# Fitting a minibinder to an HxlR-type helix-turn-helix protein

A tryptophan, with its broad, flat indole ring, is the most distinctive residue of this binding site. It belongs to an HTH hxlR-type domain-containing protein from Ktedonobacterales, where it shares a mostly helical surface with leucines, methionines and several charged residues.

The target sequence, which may be a single domain of the protein, was: MLELIADKWTALIFALLERQPTRFNELQRAIDGISHKVLTQTLRNLEQRGIVQRKITPTNPPAVEYSLSPLGITLIPLMAMLRQWAEEHMEEVEQARLVYGEKEEKIYG

The starting design was an 88-residue minibinder: SEAQYVSAVNFLGGVLIRLIAASDFSPDIKARLFATLFKGLTEIFKNNPKQRKKAAEKGDEVFKEQGFENEPAYKDVLKLLEEAKAAN

Modelled complex:
Amino acid sequence: MLELIADKWTALIFALLERQPTRFNELQRAIDGISHKVLTQTLRNLEQRGIVQRKITPTNPPAVEYSLSPLGITLIPLMAMLRQWAEEHMEEVEQARLVYGEKEEKIYG
Amino acid sequence: SEAQYVSAVNFLGGVLIRLIAASDFSPDIKARLFATLFKGLTEIFKNNPKQRKKAAEKGDEVFKEQGFENEPAYKDVLKLLEEAKAAN
């Protein structure tokens, strides 16, 4: 259970950082339900693995931005391939979801 | 380093395997997503025959664990295995 939640956060953070470097507070607001502590731990884990990097922007006040590292950028095609597959099969995915919803509703009310 | 690269790819691959397995998608959709994932992993390792073979073998293992040997997408995984063996 907790591992799957962390997996979901990891995938969402990757997807957000794939688009652009993003501040901590921006990531937290973009990911509904993630706590400050969990976001900190997830980003630390990704940073330690070399997937994500941190940059301090000399603004006033200073801003910490996260981005994909060069290694993380090489993993973008893997994530994009799955998204592109889902987009190309959107009708099939949506139809399967409707059938599952009707089946579950009929059985369990 | 090469070892860090391999570790990072396998970490993200593991995240994706678990997310697909836990999803509410039908077996057909899951099997097609798994096949797509393992095609991507073997392509990432195209210049590393040992890791490409391990990725193809992991794909086969995942299909067997999920009971997806009867899904049409399994043919894609078998092809990845054959290609990985032929590269030696």

In the starting model, the binder's first helix ran from the target's R49 and L71 toward its L4 and D7. The second helix lay against target L78, L82 and the tryptophan, W85. Each mutant below was compared with the parent sequence, meaning the best design up to that point. All structures and mutational effects came from computation, and none was measured in the laboratory.

## The second helix and the surface around target W85

L33W was predicted to be strongly deleterious. In the parent sequence, L33 on the binder's second helix rested against target W85. With tryptophan in its place, the binder could not be positioned reliably on the target, so there were no new contacts to inspect. A plausible inference is that the space beside W85 could not take another bulky ring.

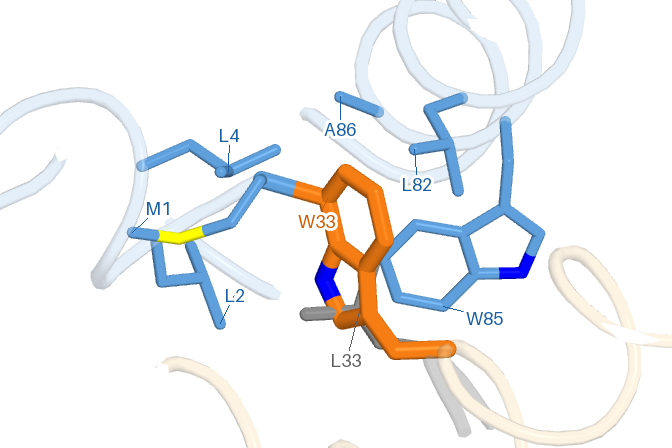
Binder mutation L33W, with the old side chain in gray, the new one in orange and target residues, including L82, W85 and A86, in blue. Only one of the repeated predictions is pictured each time, with dashes for its possible hydrogen bonds; only those that persist from model to model count as bonds in the text.

I44L was predicted to be beneficial, and it was carried forward. Farther along the second helix, isoleucine and leucine both touched target L78, but the mutant also brought binder L12 against L78 and binder L37 against target L82. Leucine branches farther from the backbone than isoleucine and is more comfortable in a helix, which may have let the hydrophobic surfaces settle together.

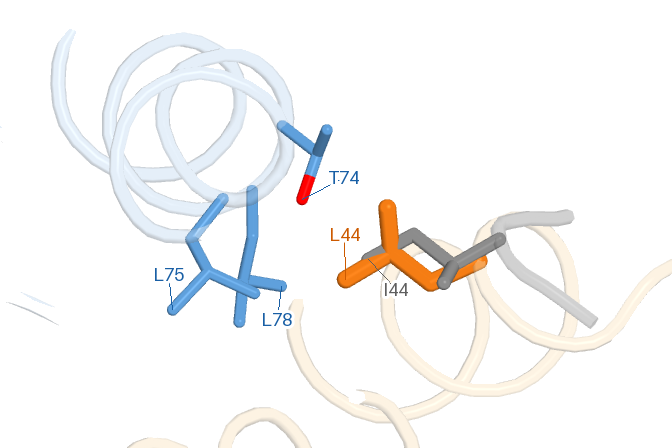
Binder mutation I44L beside target T74, L75 and L78.

F25M+L33V was predicted to diminish binding relative to the new parent sequence. Binder F25, in the loop between the helices, had leaned on target V93, whereas methionine met W85 instead. Valine at position 33 kept the W85 contact with a shorter side chain. Either the missing ring or the reduced reach could have been responsible, and this mutant did not separate them.

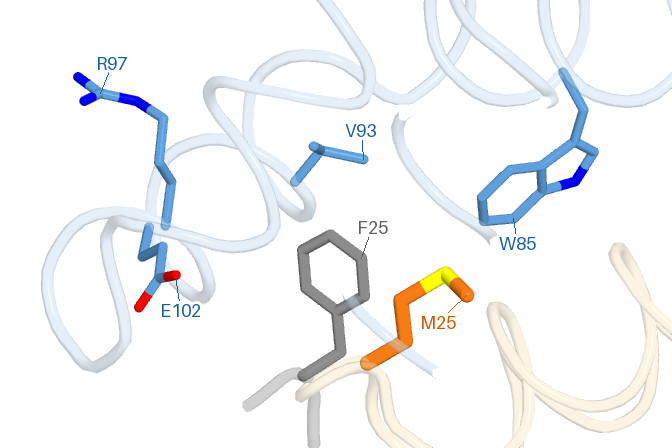
Binder mutation F25M with target W85, V93, R97 and E102.

For L16V+R32L, the prediction was a large loss of binding. L16, on the binder's first helix, had spanned target L78, M79 and L82, while valine reached only M79. Leucine at binder position 32 stayed against W85 but could not keep arginine's salt bridge to target E92. Binder L12 also traded target L78 for F14. Thinner hydrophobic packing and the lost charge pair were both possible causes.

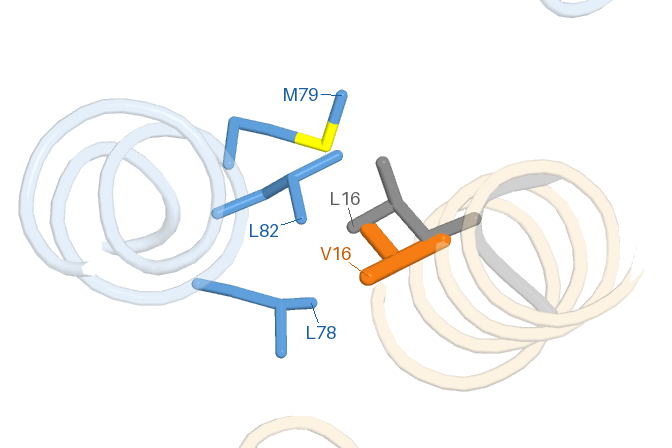
Binder mutation L16V facing target L78, M79 and L82.

R32G was predicted to be strongly deleterious in this parent sequence. Arginine had lain along target W85 and paired with E92, and glycine made no lasting contact in its place. The effects spread to the first helix, where binder L12 left target L78 and binder R18 lost its salt bridge to target E3. That pattern suggested a shift in how the whole binder sat, beyond the loss of one side chain.

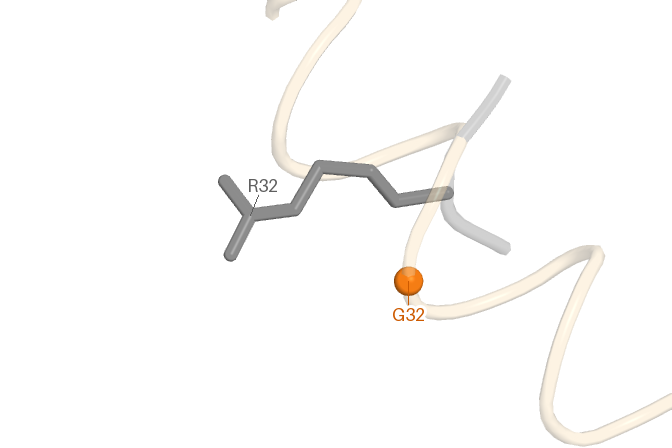
Binder mutation R32G, with the parent binder superimposed on the mutant's pose.

I29V was expected to diminish binding. This position, near the start of the binder's second helix, touched target W85 with either side chain, so the contacts offered no clear explanation. Valine is one carbon smaller and may simply have covered less of the ring.

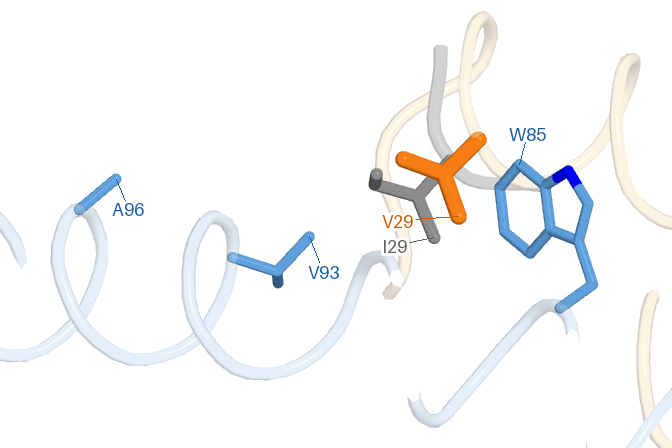
Binder mutation I29V with target W85, V93 and A96.

## Side chains near target L4, K8 and L78

A22F was predicted to be neutral and was not kept. Alanine at the end of the binder's first helix touched target L4, and phenylalanine did the same. The much larger side chain apparently had room, but it found no additional partner.

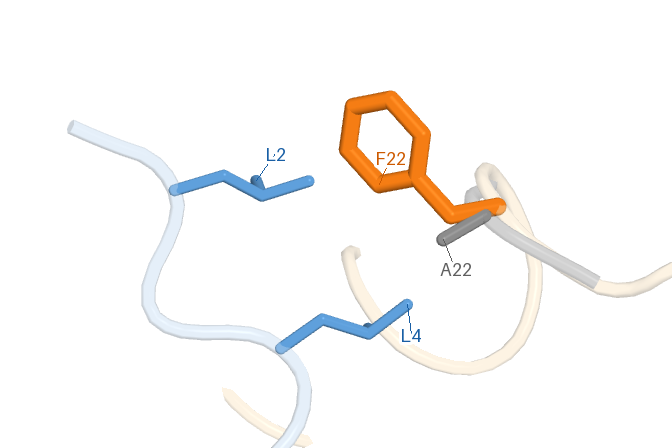
Binder mutation A22F next to target L2 and L4.

L41V left predicted binding about where it was, and the parent sequence kept its leucine. Both side chains reached target L78 from the binder's second helix, suggesting that a smaller hydrophobic residue was enough for this contact.

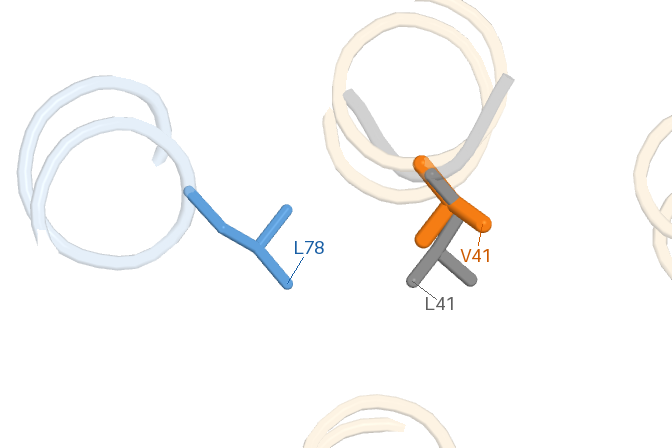
Binder mutation L41V next to target L78.

A22Y also came out neutral in the predictions and was set aside. Tyrosine met target L4 just as alanine had, and its hydroxyl added no polar contact. Together with the phenylalanine mutant, this marked binder position 22 as tolerant of aromatic bulk without profiting from it.

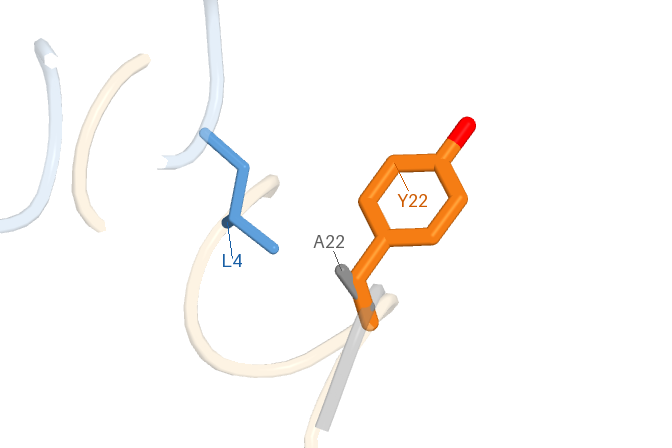
Binder mutation A22Y next to target L4.

L19M was predicted to be deleterious. Leucine on the binder's first helix lay against target D7 and K8, and methionine kept those neighbors while extending to target A11. The extra reach did not pay off, perhaps because a flexible, unbranched chain fitted this spot less snugly than leucine did.

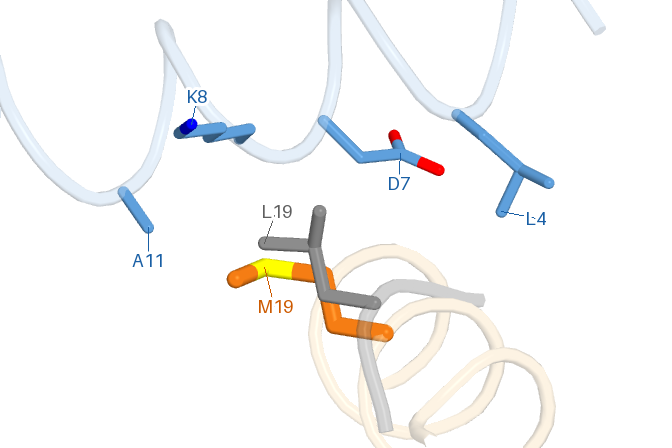
Binder mutation L19M among target L4, D7, K8 and A11.

## The acidic residues and the L78–L82 patch of the target

R18L+I29M was predicted to diminish binding sharply. In the parent sequence, binder R18 formed salt bridges with target E3 and D7, and binder I29 sat on W85. The mutant gave no trustworthy model of the complex. Replacing a positive charge with leucine beside acidic residues could well have been costly, but neither mutation was examined alone.

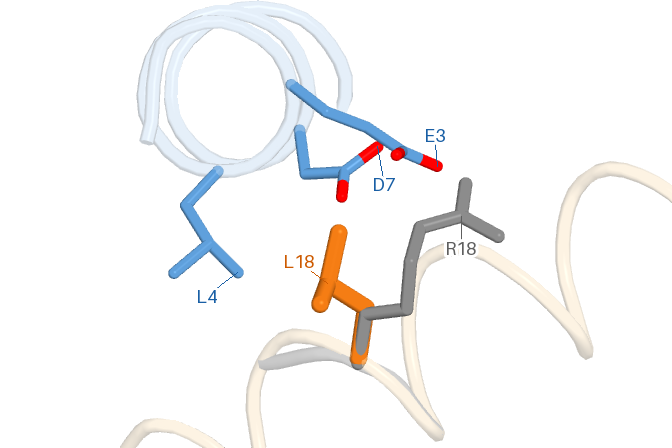
Binder mutation R18L near target E3, L4 and D7, with the mutant superimposed on the parent's pose.

A strongly deleterious effect was predicted for L37Y. Tyrosine on the binder's second helix still touched target L78 and L82, as leucine had. On the first helix, however, binder L12 and L16 both came away from L78, L12 picked up target F14, and binder F11 lost target T10. The larger ring may have acted as a wedge, keeping its own contacts at the expense of its neighbors'.

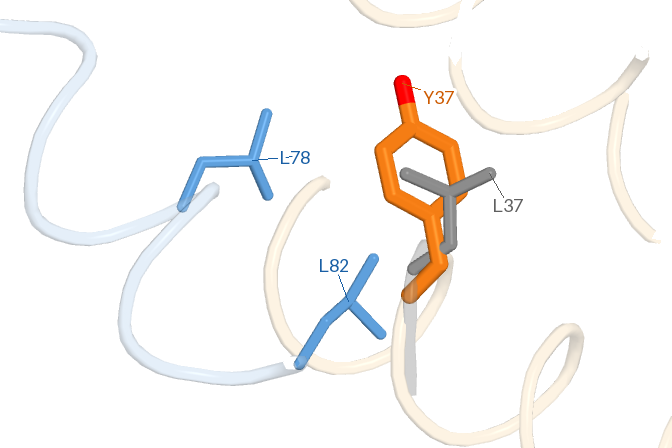
Binder mutation L37Y against target L78 and L82.

R32Y+L37F was likewise predicted to be highly deleterious. Binder R32 had engaged target W85 and E92, and binder L37 had covered L78 and L82, but the mutant's placement was too uncertain to say what the new rings touched. The result agreed with the idea that position 37 had little room for an aromatic residue, although R32Y may have contributed.

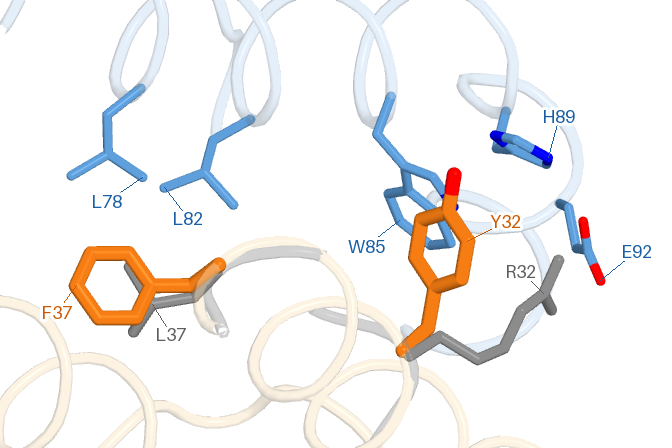
Binder mutations R32Y+L37F superimposed on the parent's pose, with target L78, L82, W85, H89 and E92.

## The first helix, from target R49 to target D7

Y5H+S7D was predicted to boost binding, and both mutations joined I44L in the parent sequence. Near the start of the binder's first helix, Y5 had only grazed target L71 and T74, and S7 had only brushed target R49. Histidine now settled against L71 and aspartate formed a salt bridge with R49, although binder R18 lost its pairing with target E3. A negative charge is a natural partner for arginine, but the gain could have come from either mutation or both.

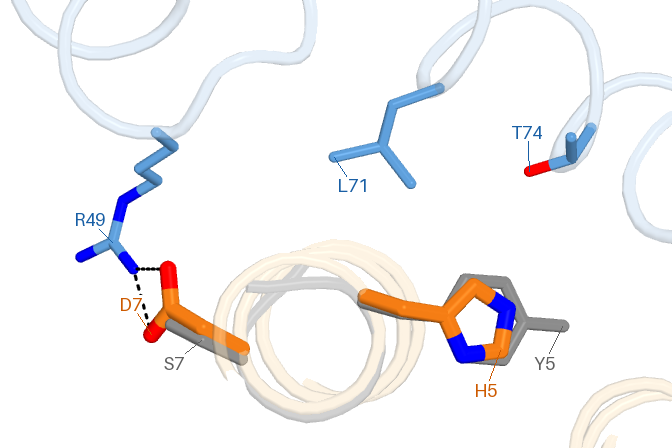
Binder mutations Y5H+S7D with target R49, L71 and T74.

L19F diminished predicted binding. Leucine had touched target D7 and K8, whereas phenylalanine kept only K8, and nearby binder V15 gained a contact with target T10. Since methionine had also fallen short, position 19 seemed to need leucine's compact, branched shape as well as its hydrophobicity.

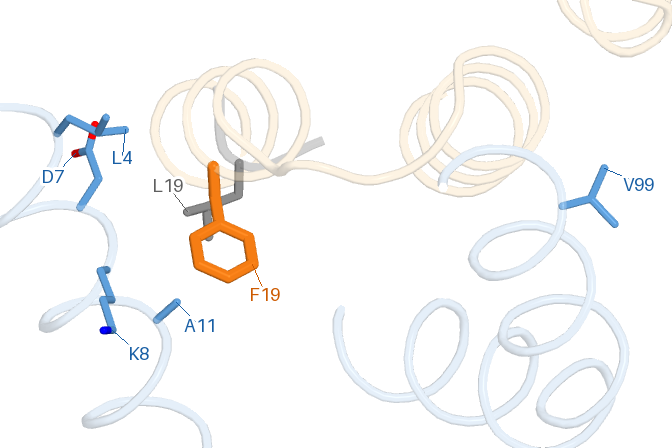
Binder mutation L19F with target residues including L4, D7, K8 and A11.

V15E was predicted to be severely deleterious. Valine, midway along the binder's first helix, had rested against target D7. Glutamate gave that up for a glancing touch on target T10, and binder F11 lost its own contact with T10. Repulsion between the new carboxylate and the target's aspartate was a likely cause.

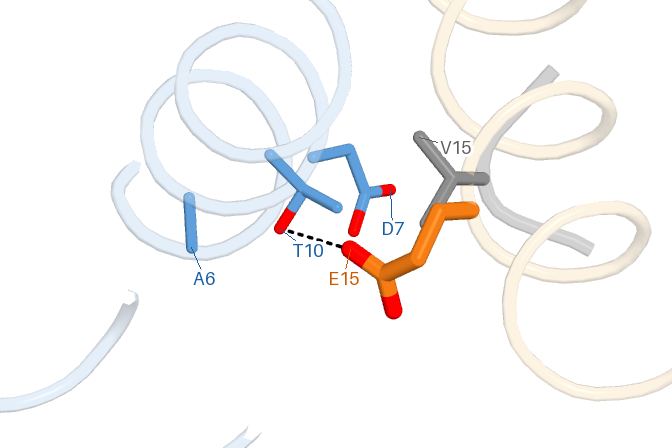
Binder mutation V15E near target A6, D7 and T10.

## Binder positions 32 and 33 beside target W85

R32G, made this time in the parent sequence containing Y5H+S7D, was predicted to be beneficial and was retained. Arginine had lain on target W85, hydrogen-bonded to H89 and paired with E92, while glycine scarcely reached W85. In exchange, binder T36 came into contact with W85, and binder F25 moved from target R97 to M90.

Removing the long side chain may have let these neighbors close in. Yet the same mutation had been predicted to be strongly deleterious before, and the two parent sequences differed only by Y5H+S7D, at the other end of the interface. Perhaps those mutations steadied the first helix enough for the second to adjust, though the contacts did not establish this.

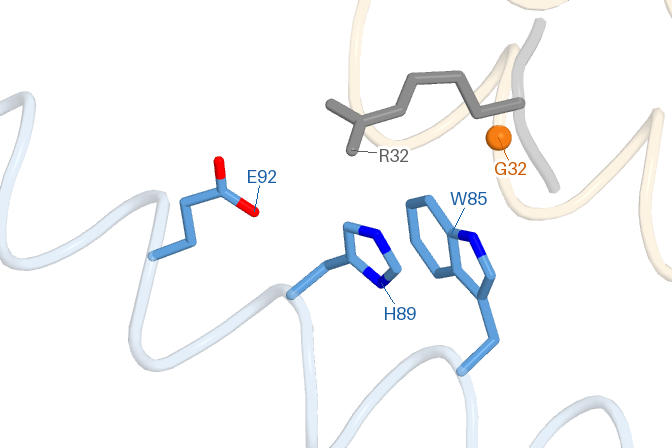
Binder mutation R32G with target W85, H89 and E92.

L33A was predicted to diminish binding. Alanine still touched target W85, but binder T36 lost both L82 and W85, while binder F25 moved onto the ring. Farther away, binder F11 left target I51, and binder L12 gained target F14 and I51. Shrinking position 33 appeared to unsettle packing across the interface. Since tryptophan had also fared poorly there, leucine's intermediate size seemed the best fit among those tried.

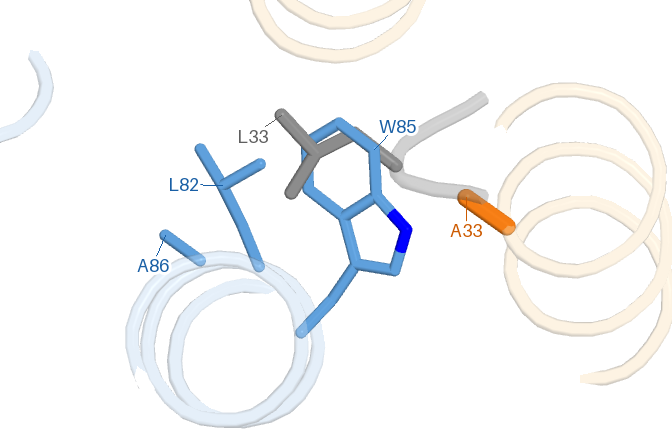
Binder mutation L33A with target L82, W85 and A86.

## The interface as a whole

The best design of the series combined Y5H+S7D+R32G+I44L and was predicted to bind far better than the starting design, with a confidently modelled interface.

Its sequence was: SEAQHVDAVNFLGGVLIRLIAASDFSPDIKAGLFATLFKGLTELFKNNPKQRKKAAEKGDEVFKEQGFENEPAYKDVLKLLEEAKAAN

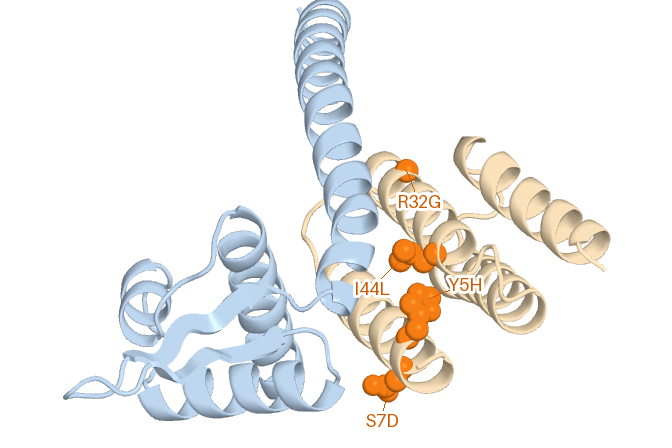
The final complex, with the target in pale blue, the binder in pale orange and the side chains that differ from the start as orange spheres.

The predictions favored a core of medium-sized aliphatic side chains over the target's hydrophobic stretch from L75 to W85. Binder L12, L16, L37 and L44 gathered around target L78, while I29, L33 and T36 covered W85, and F25 met M90. Leucine was preferred to isoleucine at position 44, and isoleucine to valine at 29. Glycine at 32 was favored only once Y5H+S7D was present, so that choice depended on the rest of the binder.

Along the first helix, the favored design matched the target's charges, with aspartate at binder position 7 facing target R49 and arginine at 18 facing target D7, though neither position was changed in isolation. Binder H5, A8 and F11 covered the patch around target I51 and L71, and the compact V15 and L19 lay against target D7. Positions 22 and 41 tolerated the substitutions tried. The predictions argued against aromatic rings at binder positions 19, 33 and 37, methionine at 19, smaller side chains at 29 and 33, and a negative charge at 15.